# Mutating a nanobody against a cyanobacterial DUF4926 protein

The target was a DUF4926 domain-containing protein from Cyanobacteriota, and the binder was a 120-residue nanobody.

Target sequence: MSQIKEYDVVALTENVQAIHKETGQPILLQRGQVGTVVMVFDREAFLIDFSDSKGTTYAMETLPASKLMHLIYEPTEYAK

Starting design: EVQLVESGGGLVQAGGSLRLSCAASGFSISNADMDWYRQAPGKQRVVVASILVGGTTGYSNSVKGRFTISRDNAKNTVYLQMNSLKPEDTAVYYCAAKDFADSDLPKFYWGQGTQVTVSS

Predicted starting complex, target first:
């Protein structure tokens, strides 16, 4: 499996309690919620940016690899 | 009651260095993940460096190798050492904290920001 790196797109593998970035209130992120990796900590933890459909960040959470699935949009090409 | 106060910003020539400080009051940073964000004119505020409660650090690829985040829990202060500065680093830099002192009710705090301007 390829290593999760900055700018990879990931999905939650389980529900996660988070903090809404703007309001400071608890929110529940659900299994399947999609985010983008913005920082990597020693291959063990990742800071994930969760943005709405308008591109506005609503949560930023540091999560272990065990709670993340790297999403692969396009097939890998041997020649390219 | 809770405050994060950034200092150390200013005008510096490309290739130069600055050290930012973020003094916290009203909570202990020893139980917090501490971040530096920056916001360039017309752009979103983005995270550039983070230091976790356990001491592990992370950096965006754009600053890795040039910036170093550190904390001094005894002084309740977080630092960002910025070396080899580029005009692209020009931004308002913000300190932020995710405080886990109450794990059932973590809290998020922002500082007011400090301007860093890197001239060519």
């Amino acid at each position: 499996m390829s290593q999760i790196k900055e700018y990879d797109v990931v999905a939650l593998t389980e529900n996660v309690q988070a903090i809404h970035k703007e309001t400071g209130q608890p929110i529940l992120l659900q299994r399947g919620q999609v985010g983008t990796v913005v920082m990597v900590f020693d291959r063990e933890a990742f800071l994930i940016d969760f943005s709405d459909s308008k591109g506005t960040t609503y949560a930023m959470e540091t999560l272990p690899a065990s709670k993340l699935m790297h999403l692969i949009y396009e097939p890998t090409e041997y020649a390219k | 009651e809770v405050q994060l106060v950034e200092s150390g910003g200013g005008l510096v020539q490309a290739g130069g260095s600055l050290r930012l400080s973020c003094a916290a009051s009203g909570f202990s940073i020893s139980n917090a993940d501490m971040d530096w964000y920056r916001q360039a004119p017309g752009k979103q505020r983005v995270v550039v460096a983070s230091i976790l409660v356990g001491g592990t650090t992370g950096y965006s690829n754009s600053v890795k190798g040039r910036f170093t985040i550190s904390r001094d829990n005894a002084k309740n202060t977080v630092y960002l050492q910025m070396n080899s500065l580029k005009p692209e680093d020009t931004a308002v830099y913000y300190c932020a904290a995710k405080d886990f002192a109450d794990s059932d009710l973590p809290k998020f705090y922002w500082g007011q920001g400090t301007q860093v301007t890197v001239s060519s």

Numbering is sequential along each chain and follows no antibody scheme. All structures and binding effects here were computed, and would need experiments to confirm them.

The starting design lay against the target's strands. In the framework, Val47 rested on target Val38, Met39, Leu47 and Met60, Tyr37 on target Met60, and Trp110 on target Lys21. Binder Asn61 hydrogen-bonded to target Glu6, and binder Gln44 to the backbone of target Gly55. In CDR2, Ser50, Leu52 and Thr56 gathered around target Phe41. CDR3 supplied polar contacts through Lys98 and nonpolar ones through Leu105 and Pro106.

Each trial mutated the incumbent, the best design so far, and was compared with it.

1. G58M+K98Y gave a large predicted loss of affinity. Binder Gly58 had grazed target Met39, Val40 and Phe41, while binder Lys98 had formed a salt bridge with target Glu61 and a hydrogen bond to the target's Met60 backbone. The variant could not be placed reliably. Added bulk or lost charge could have been responsible, and the starting design stayed.

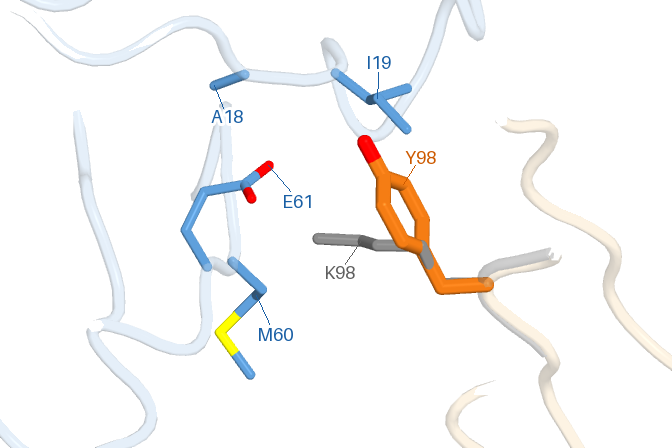
K98Y laid onto the earlier pose near target Ile19, Met60 and Glu61, with the old side chain gray, the new one orange and target residues blue. In every panel, a dashed line is a polar contact in that particular model; a bond that most other predictions lack is treated as absent in the text.

2. For S50M, the modelled interface bound worse. Binder Ser50 had sat against target Phe41, and methionine left no dependable pose. The space there may have been too small for a long side chain.

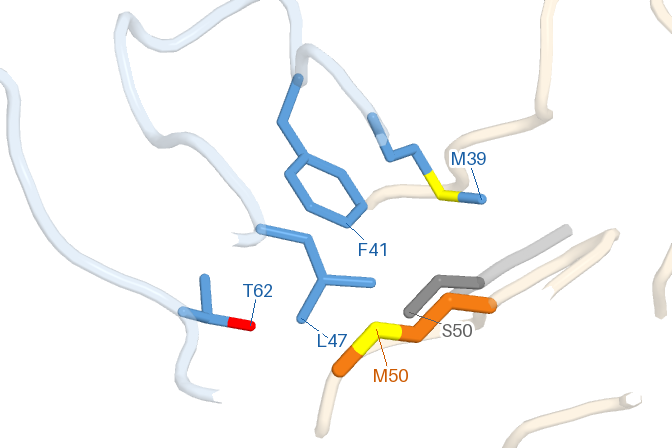
S50M beside target Met39, Phe41, Leu47 and Thr62.

3. L105Y+F108W looked like a better binder in the prediction and became the incumbent. Binder Tyr105 lay on target Pro26, as leucine had. Binder Phe108 had only brushed target Ile19 and Lys21, whereas Trp108 settled against target Met60. A broad aromatic ring suits methionine's flexible, nonpolar side chain, though neither mutation was tested alone.

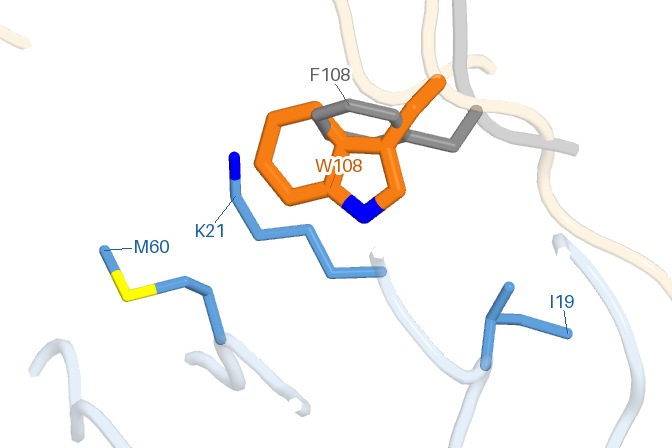
F108W with target Ile19, Lys21 and Met60.

4. T56N+T57R was predicted to bind more tightly than the incumbent and was carried forward. Binder Asn56 kept threonine's contact with target Phe41, added packing against Arg43, and hydrogen-bonded to the target backbone at Asp42 and Arg43. Binder position 57 went from skimming target Phe41 to a backbone-to-backbone hydrogen bond with Asp42, and the backbone of binder Gly54 gained a bond to target Arg43. Together, the mutations appeared to fasten CDR2 to this target loop.

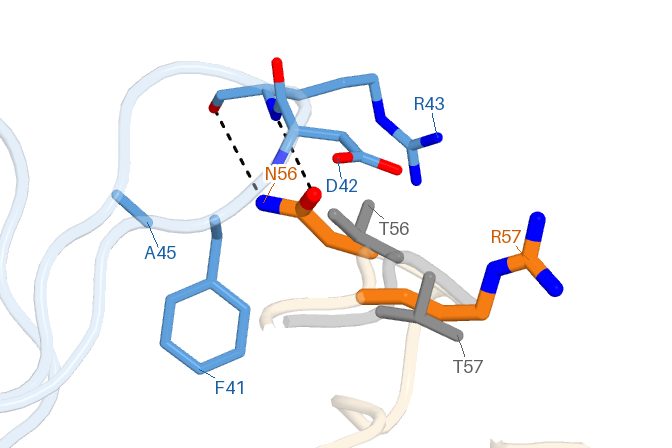
T56N+T57R with target Phe41, Asp42, Arg43 and Ala45.

5. With Y59R, the binder ranked above the incumbent in predicted affinity and replaced it. Binder Tyr59 had made only glancing contact with target Glu6, Met39 and Val40. Arginine formed a salt bridge with target Asp42, so its reach and positive charge probably put an underused position to work.

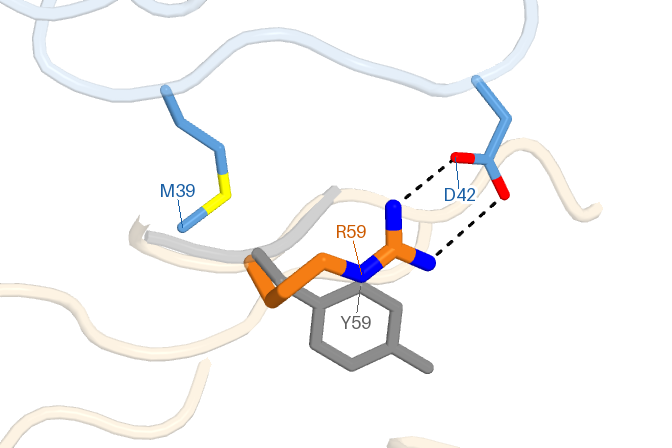
Y59R near target Met39 and Asp42.

6. L52F+P106M brought a steep drop in computed affinity. Binder Leu52 had fitted against target Phe41 and Thr62, and binder Pro106 against target Ile19. No trustworthy pose emerged, leaving the cause open. The ring may have fitted poorly, or losing proline may have loosened CDR3.

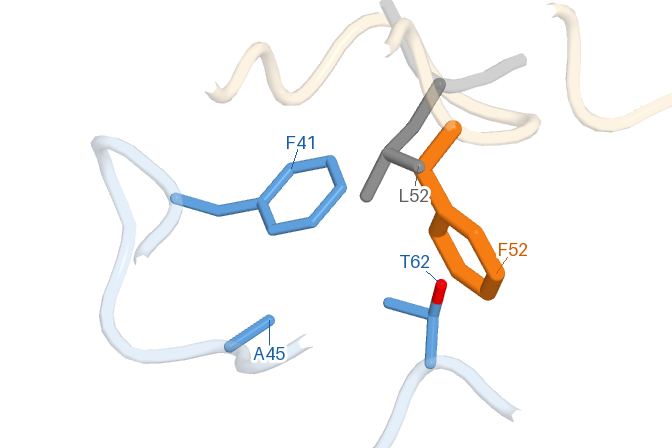
L52F beside target Phe41, Ala45 and Thr62.

7. For Y105R, the modelled interface bound about as well as before, and tyrosine was retained. Binder Tyr105 had rested on target Pro26, while arginine merely grazed target Ile19. The proline contact therefore seemed dispensable.

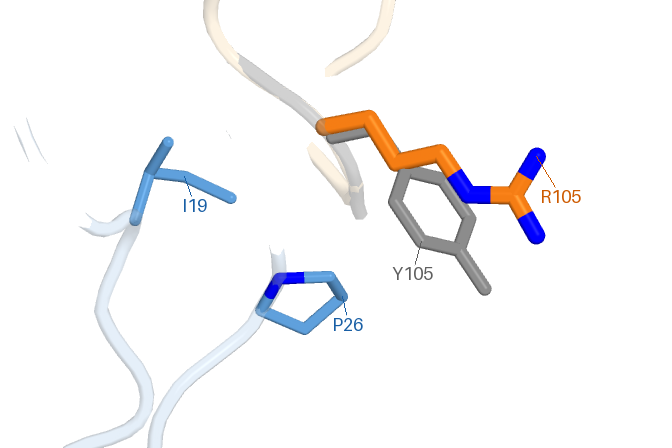
Y105R with target Ile19 and Pro26.

8. L52Y+R59Y looked like a much worse binder in the prediction. It replaced both the leucine lying on target Phe41 and Thr62 and the arginine paired with target Asp42. Losing that charge pair was a plausible cost, but with two mutations and no reliable pose, the blame could not be divided.

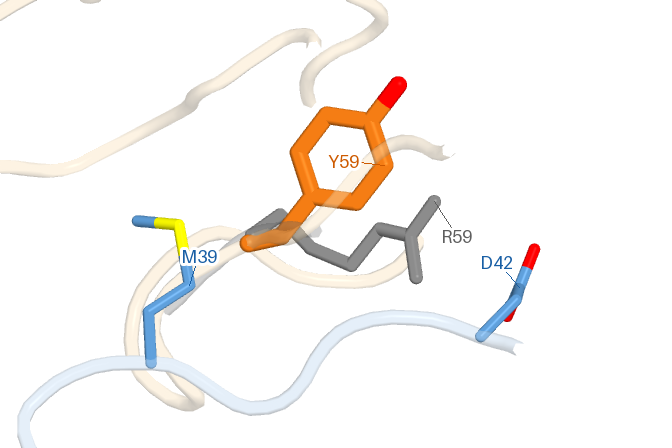
R59Y near target Met39 and Asp42.

9. N56I+R59I was predicted to bind less tightly than the incumbent. Binder Ile56 touched target Phe41 and Asp42 but lacked asparagine's hydrogen bonds, and binder Ile59 gave up the salt bridge for faint contact with target Glu6 and Met39. Binder Gly54 and Arg57 also lost their backbone bonds to the target loop. A new hydrogen bond from binder Ser60 to target Glu6 apparently did not compensate.

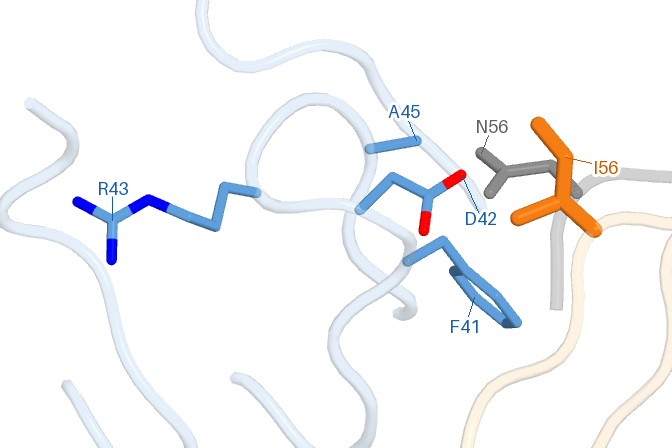
N56I with target Phe41, Asp42, Arg43 and Ala45.

10. With G54Q, predicted binding fell far below the incumbent's. The backbone of binder Gly54 had bonded to target Arg43, whereas glutamine found no lasting partner. Binder Asn56 lost its hold on target Arg43, and binder Arg59 its salt bridge. Glycine may have allowed a backbone shape on which these neighbours depended.

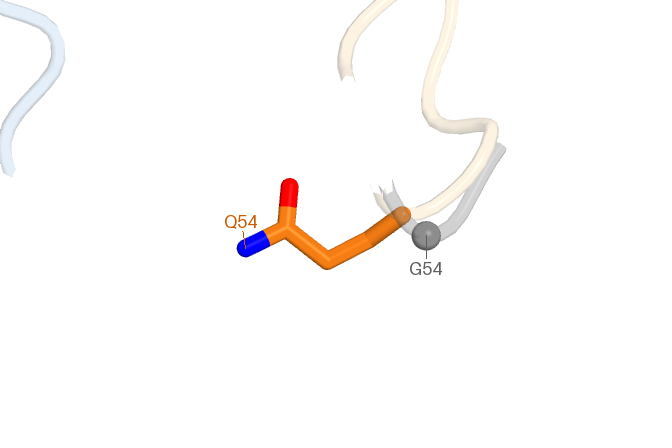
G54Q, with no target residue close enough to be drawn.

11. G58F caused a large predicted loss of affinity. Binder Gly58 had lain just within reach of target Met39, Val40 and Phe41, and the variant had no convincing placement. Although that patch is hydrophobic, there was probably no room for a ring.

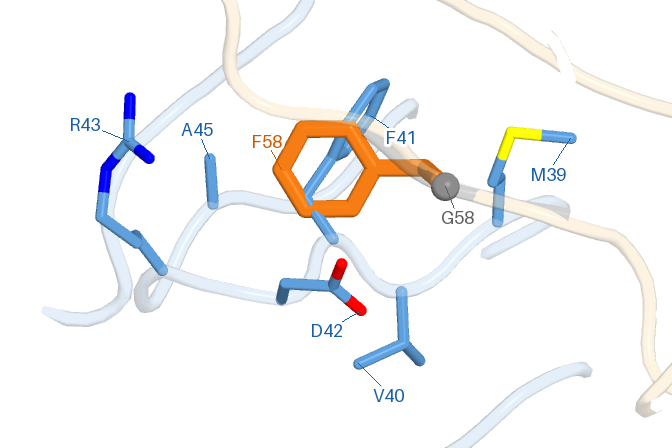
G58F laid onto the earlier pose near target Met39, Val40, Phe41 and Asp42.

12. For L52Y+R57T, the modelled interface bound worse. Binder Tyr52 kept leucine's contacts with target Phe41 and Thr62 and added Ala45. Binder Thr57 preserved the backbone bond to target Asp42 and made a further hydrogen bond to it. Binder Lys98 and Pro106 gained packing against target Ile19 and Pro26, respectively. These added contacts did not explain the loss.

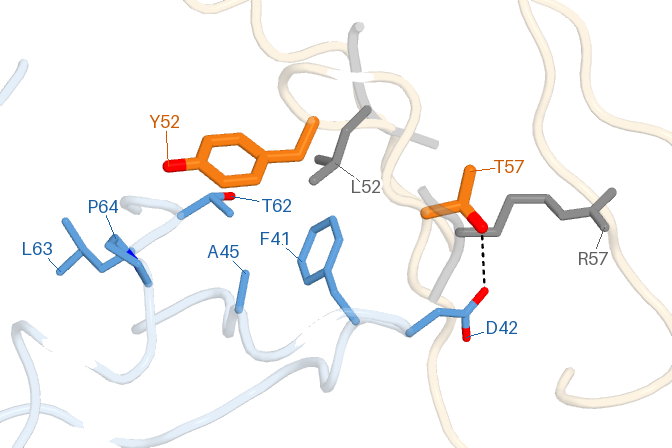
L52Y+R57T with target Phe41, Asp42, Ala45 and Thr62.

13. N56V looked like a far weaker binder in the prediction. Valine still met target Phe41, but asparagine's contacts with target Asp42 and Arg43 vanished, along with the binder's Gly54 hydrogen bond and Arg59 salt bridge. This single mutation suggested that the amide helped organize the surrounding polar contacts.

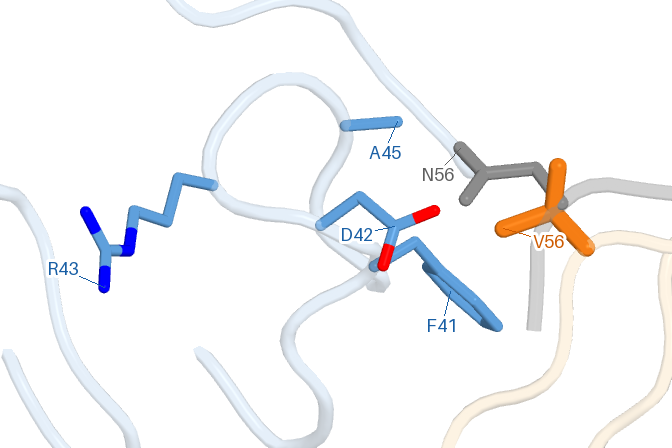
N56V beside target Phe41, Asp42, Arg43 and Ala45.

14. R57S was predicted to bind about as tightly as the incumbent, so arginine stayed. Both residues made the same backbone-to-backbone hydrogen bond with target Asp42, which probably explained why a short, neutral side chain sufficed.

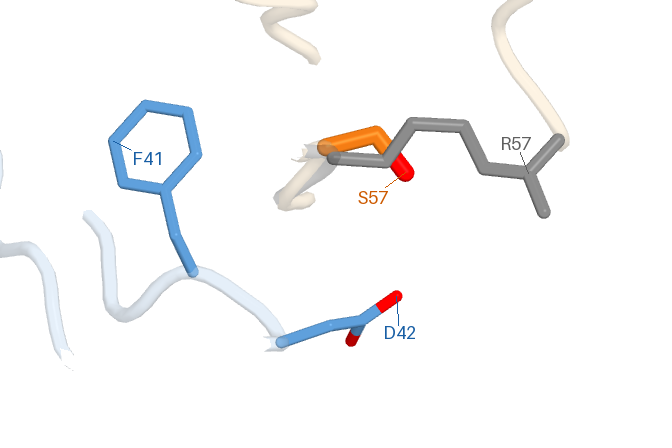
R57S with target Phe41 and Asp42.

15. With N56A, the binder ranked far below the incumbent in computed affinity. Alanine scarcely reached target Phe41, Asp42 and Arg43, where asparagine had packed and hydrogen-bonded, and binder Arg59 lost its salt bridge. Since a small residue fared as poorly as branched valine, the missing amide was the likelier problem.

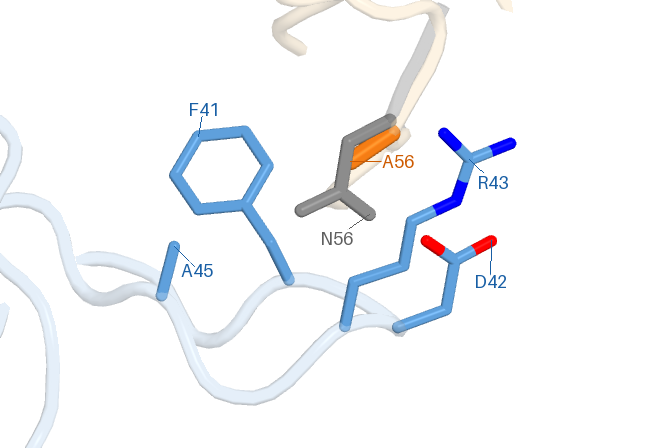
N56A near target Phe41, Asp42, Arg43 and Ala45.

16. N56V+P106R lowered predicted affinity. Binder Val56 lay against target Phe41 and Asp42 without asparagine's hydrogen bonds, and binder Arg106 traded proline's packing on target Ile19 for slight contact with Ile19 and Gly24. Hydrogen bonds from binder Gly54, Asn61 and Lys98 to target Arg43, Glu6 and Met60, respectively, also disappeared. Why the loss was milder than with N56V alone remained unclear.

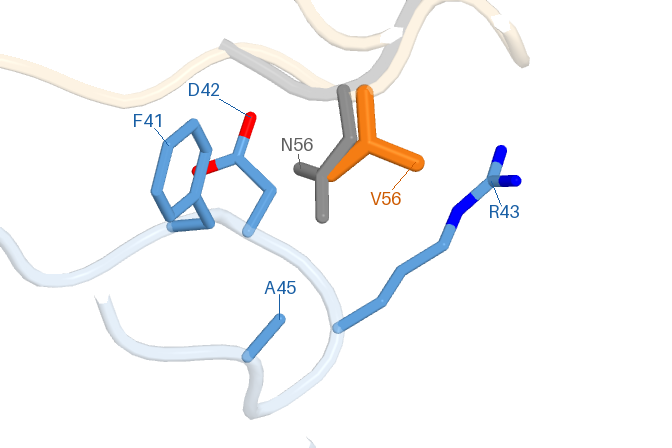
N56V with target Phe41, Asp42, Arg43 and Ala45.

17. For G58A, the modelled interface bound worse. Alanine pressed against target Met39 and Phe41, which glycine had only skimmed. Alongside the larger loss with phenylalanine, this suggested that even a methyl group hindered CDR2's close approach to the target strand.

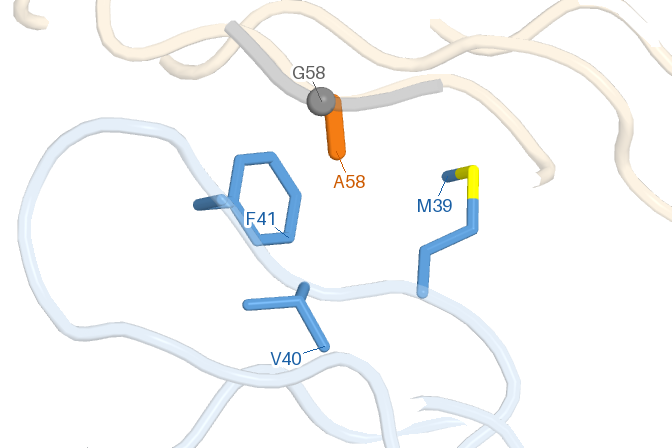
G58A beside target Met39, Val40 and Phe41.

18. S50D looked like a much poorer binder in the prediction. Binder Ser50 had nestled against target Phe41, and the variant's placement was uncertain. Burying a charge near target Met39, Phe41 and Leu47 would probably be costly, and aspartate, like methionine, is larger than serine.

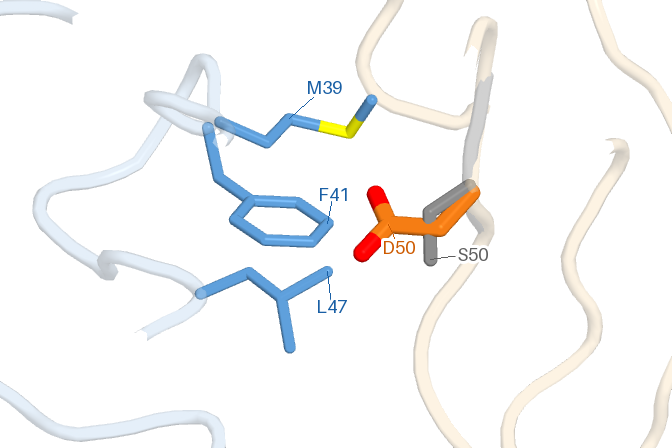
S50D laid onto the earlier pose near target Met39, Phe41 and Leu47.

The best design overall was the incumbent from trial 5, carrying T56N+T57R+Y59R+L105Y+F108W. It was predicted to bind far better than the starting design, and its interface was modelled with confidence.

Final design: EVQLVESGGGLVQAGGSLRLSCAASGFSISNADMDWYRQAPGKQRVVVASILVGGNRGRSNSVKGRFTISRDNAKNTVYLQMNSLKPEDTAVYYCAAKDFADSDYPKWYWGQGTQVTVSS

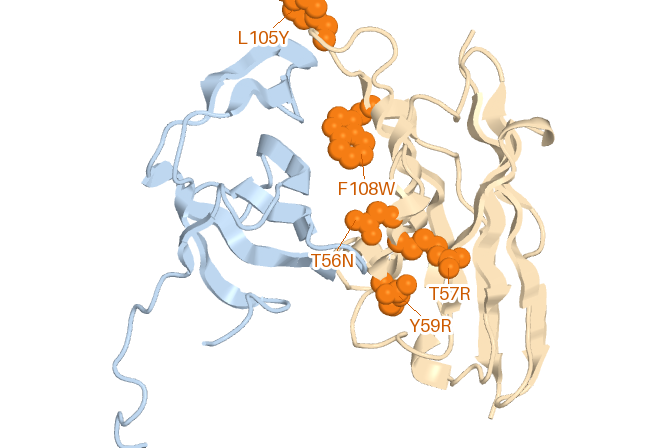
The final complex, with the target pale blue, the binder pale orange and side chains that differ from the start as orange spheres.

The predictions favored a CDR2 that fitted closely around target Phe41 and made polar contacts with the target's Asp42–Arg43 loop. On the binder, that meant asparagine at 56 for hydrogen bonds to the target backbone, arginine at 59 for the salt bridge, glycines at 54 and 58, and a small, neutral serine at 50. Leucine appeared preferable at 52, although aromatic replacements were tried only alongside other mutations. Position 57 tolerated serine, and 105 tolerated arginine.

Elsewhere, the favored design covered target Met60 with binder Tyr37 and Trp108, met target Ile19 with binder Pro106, and paired target Glu61 with binder Lys98. Binder Val47, Asn61 and Trp110 completed the interface, though none of these contributions was isolated. The predictions argued against adding side chains at binder positions 54 and 58, bulk or negative charge at 50, and nonpolar replacements at 56. They also showed that extra contacts alone did not guarantee better computed binding.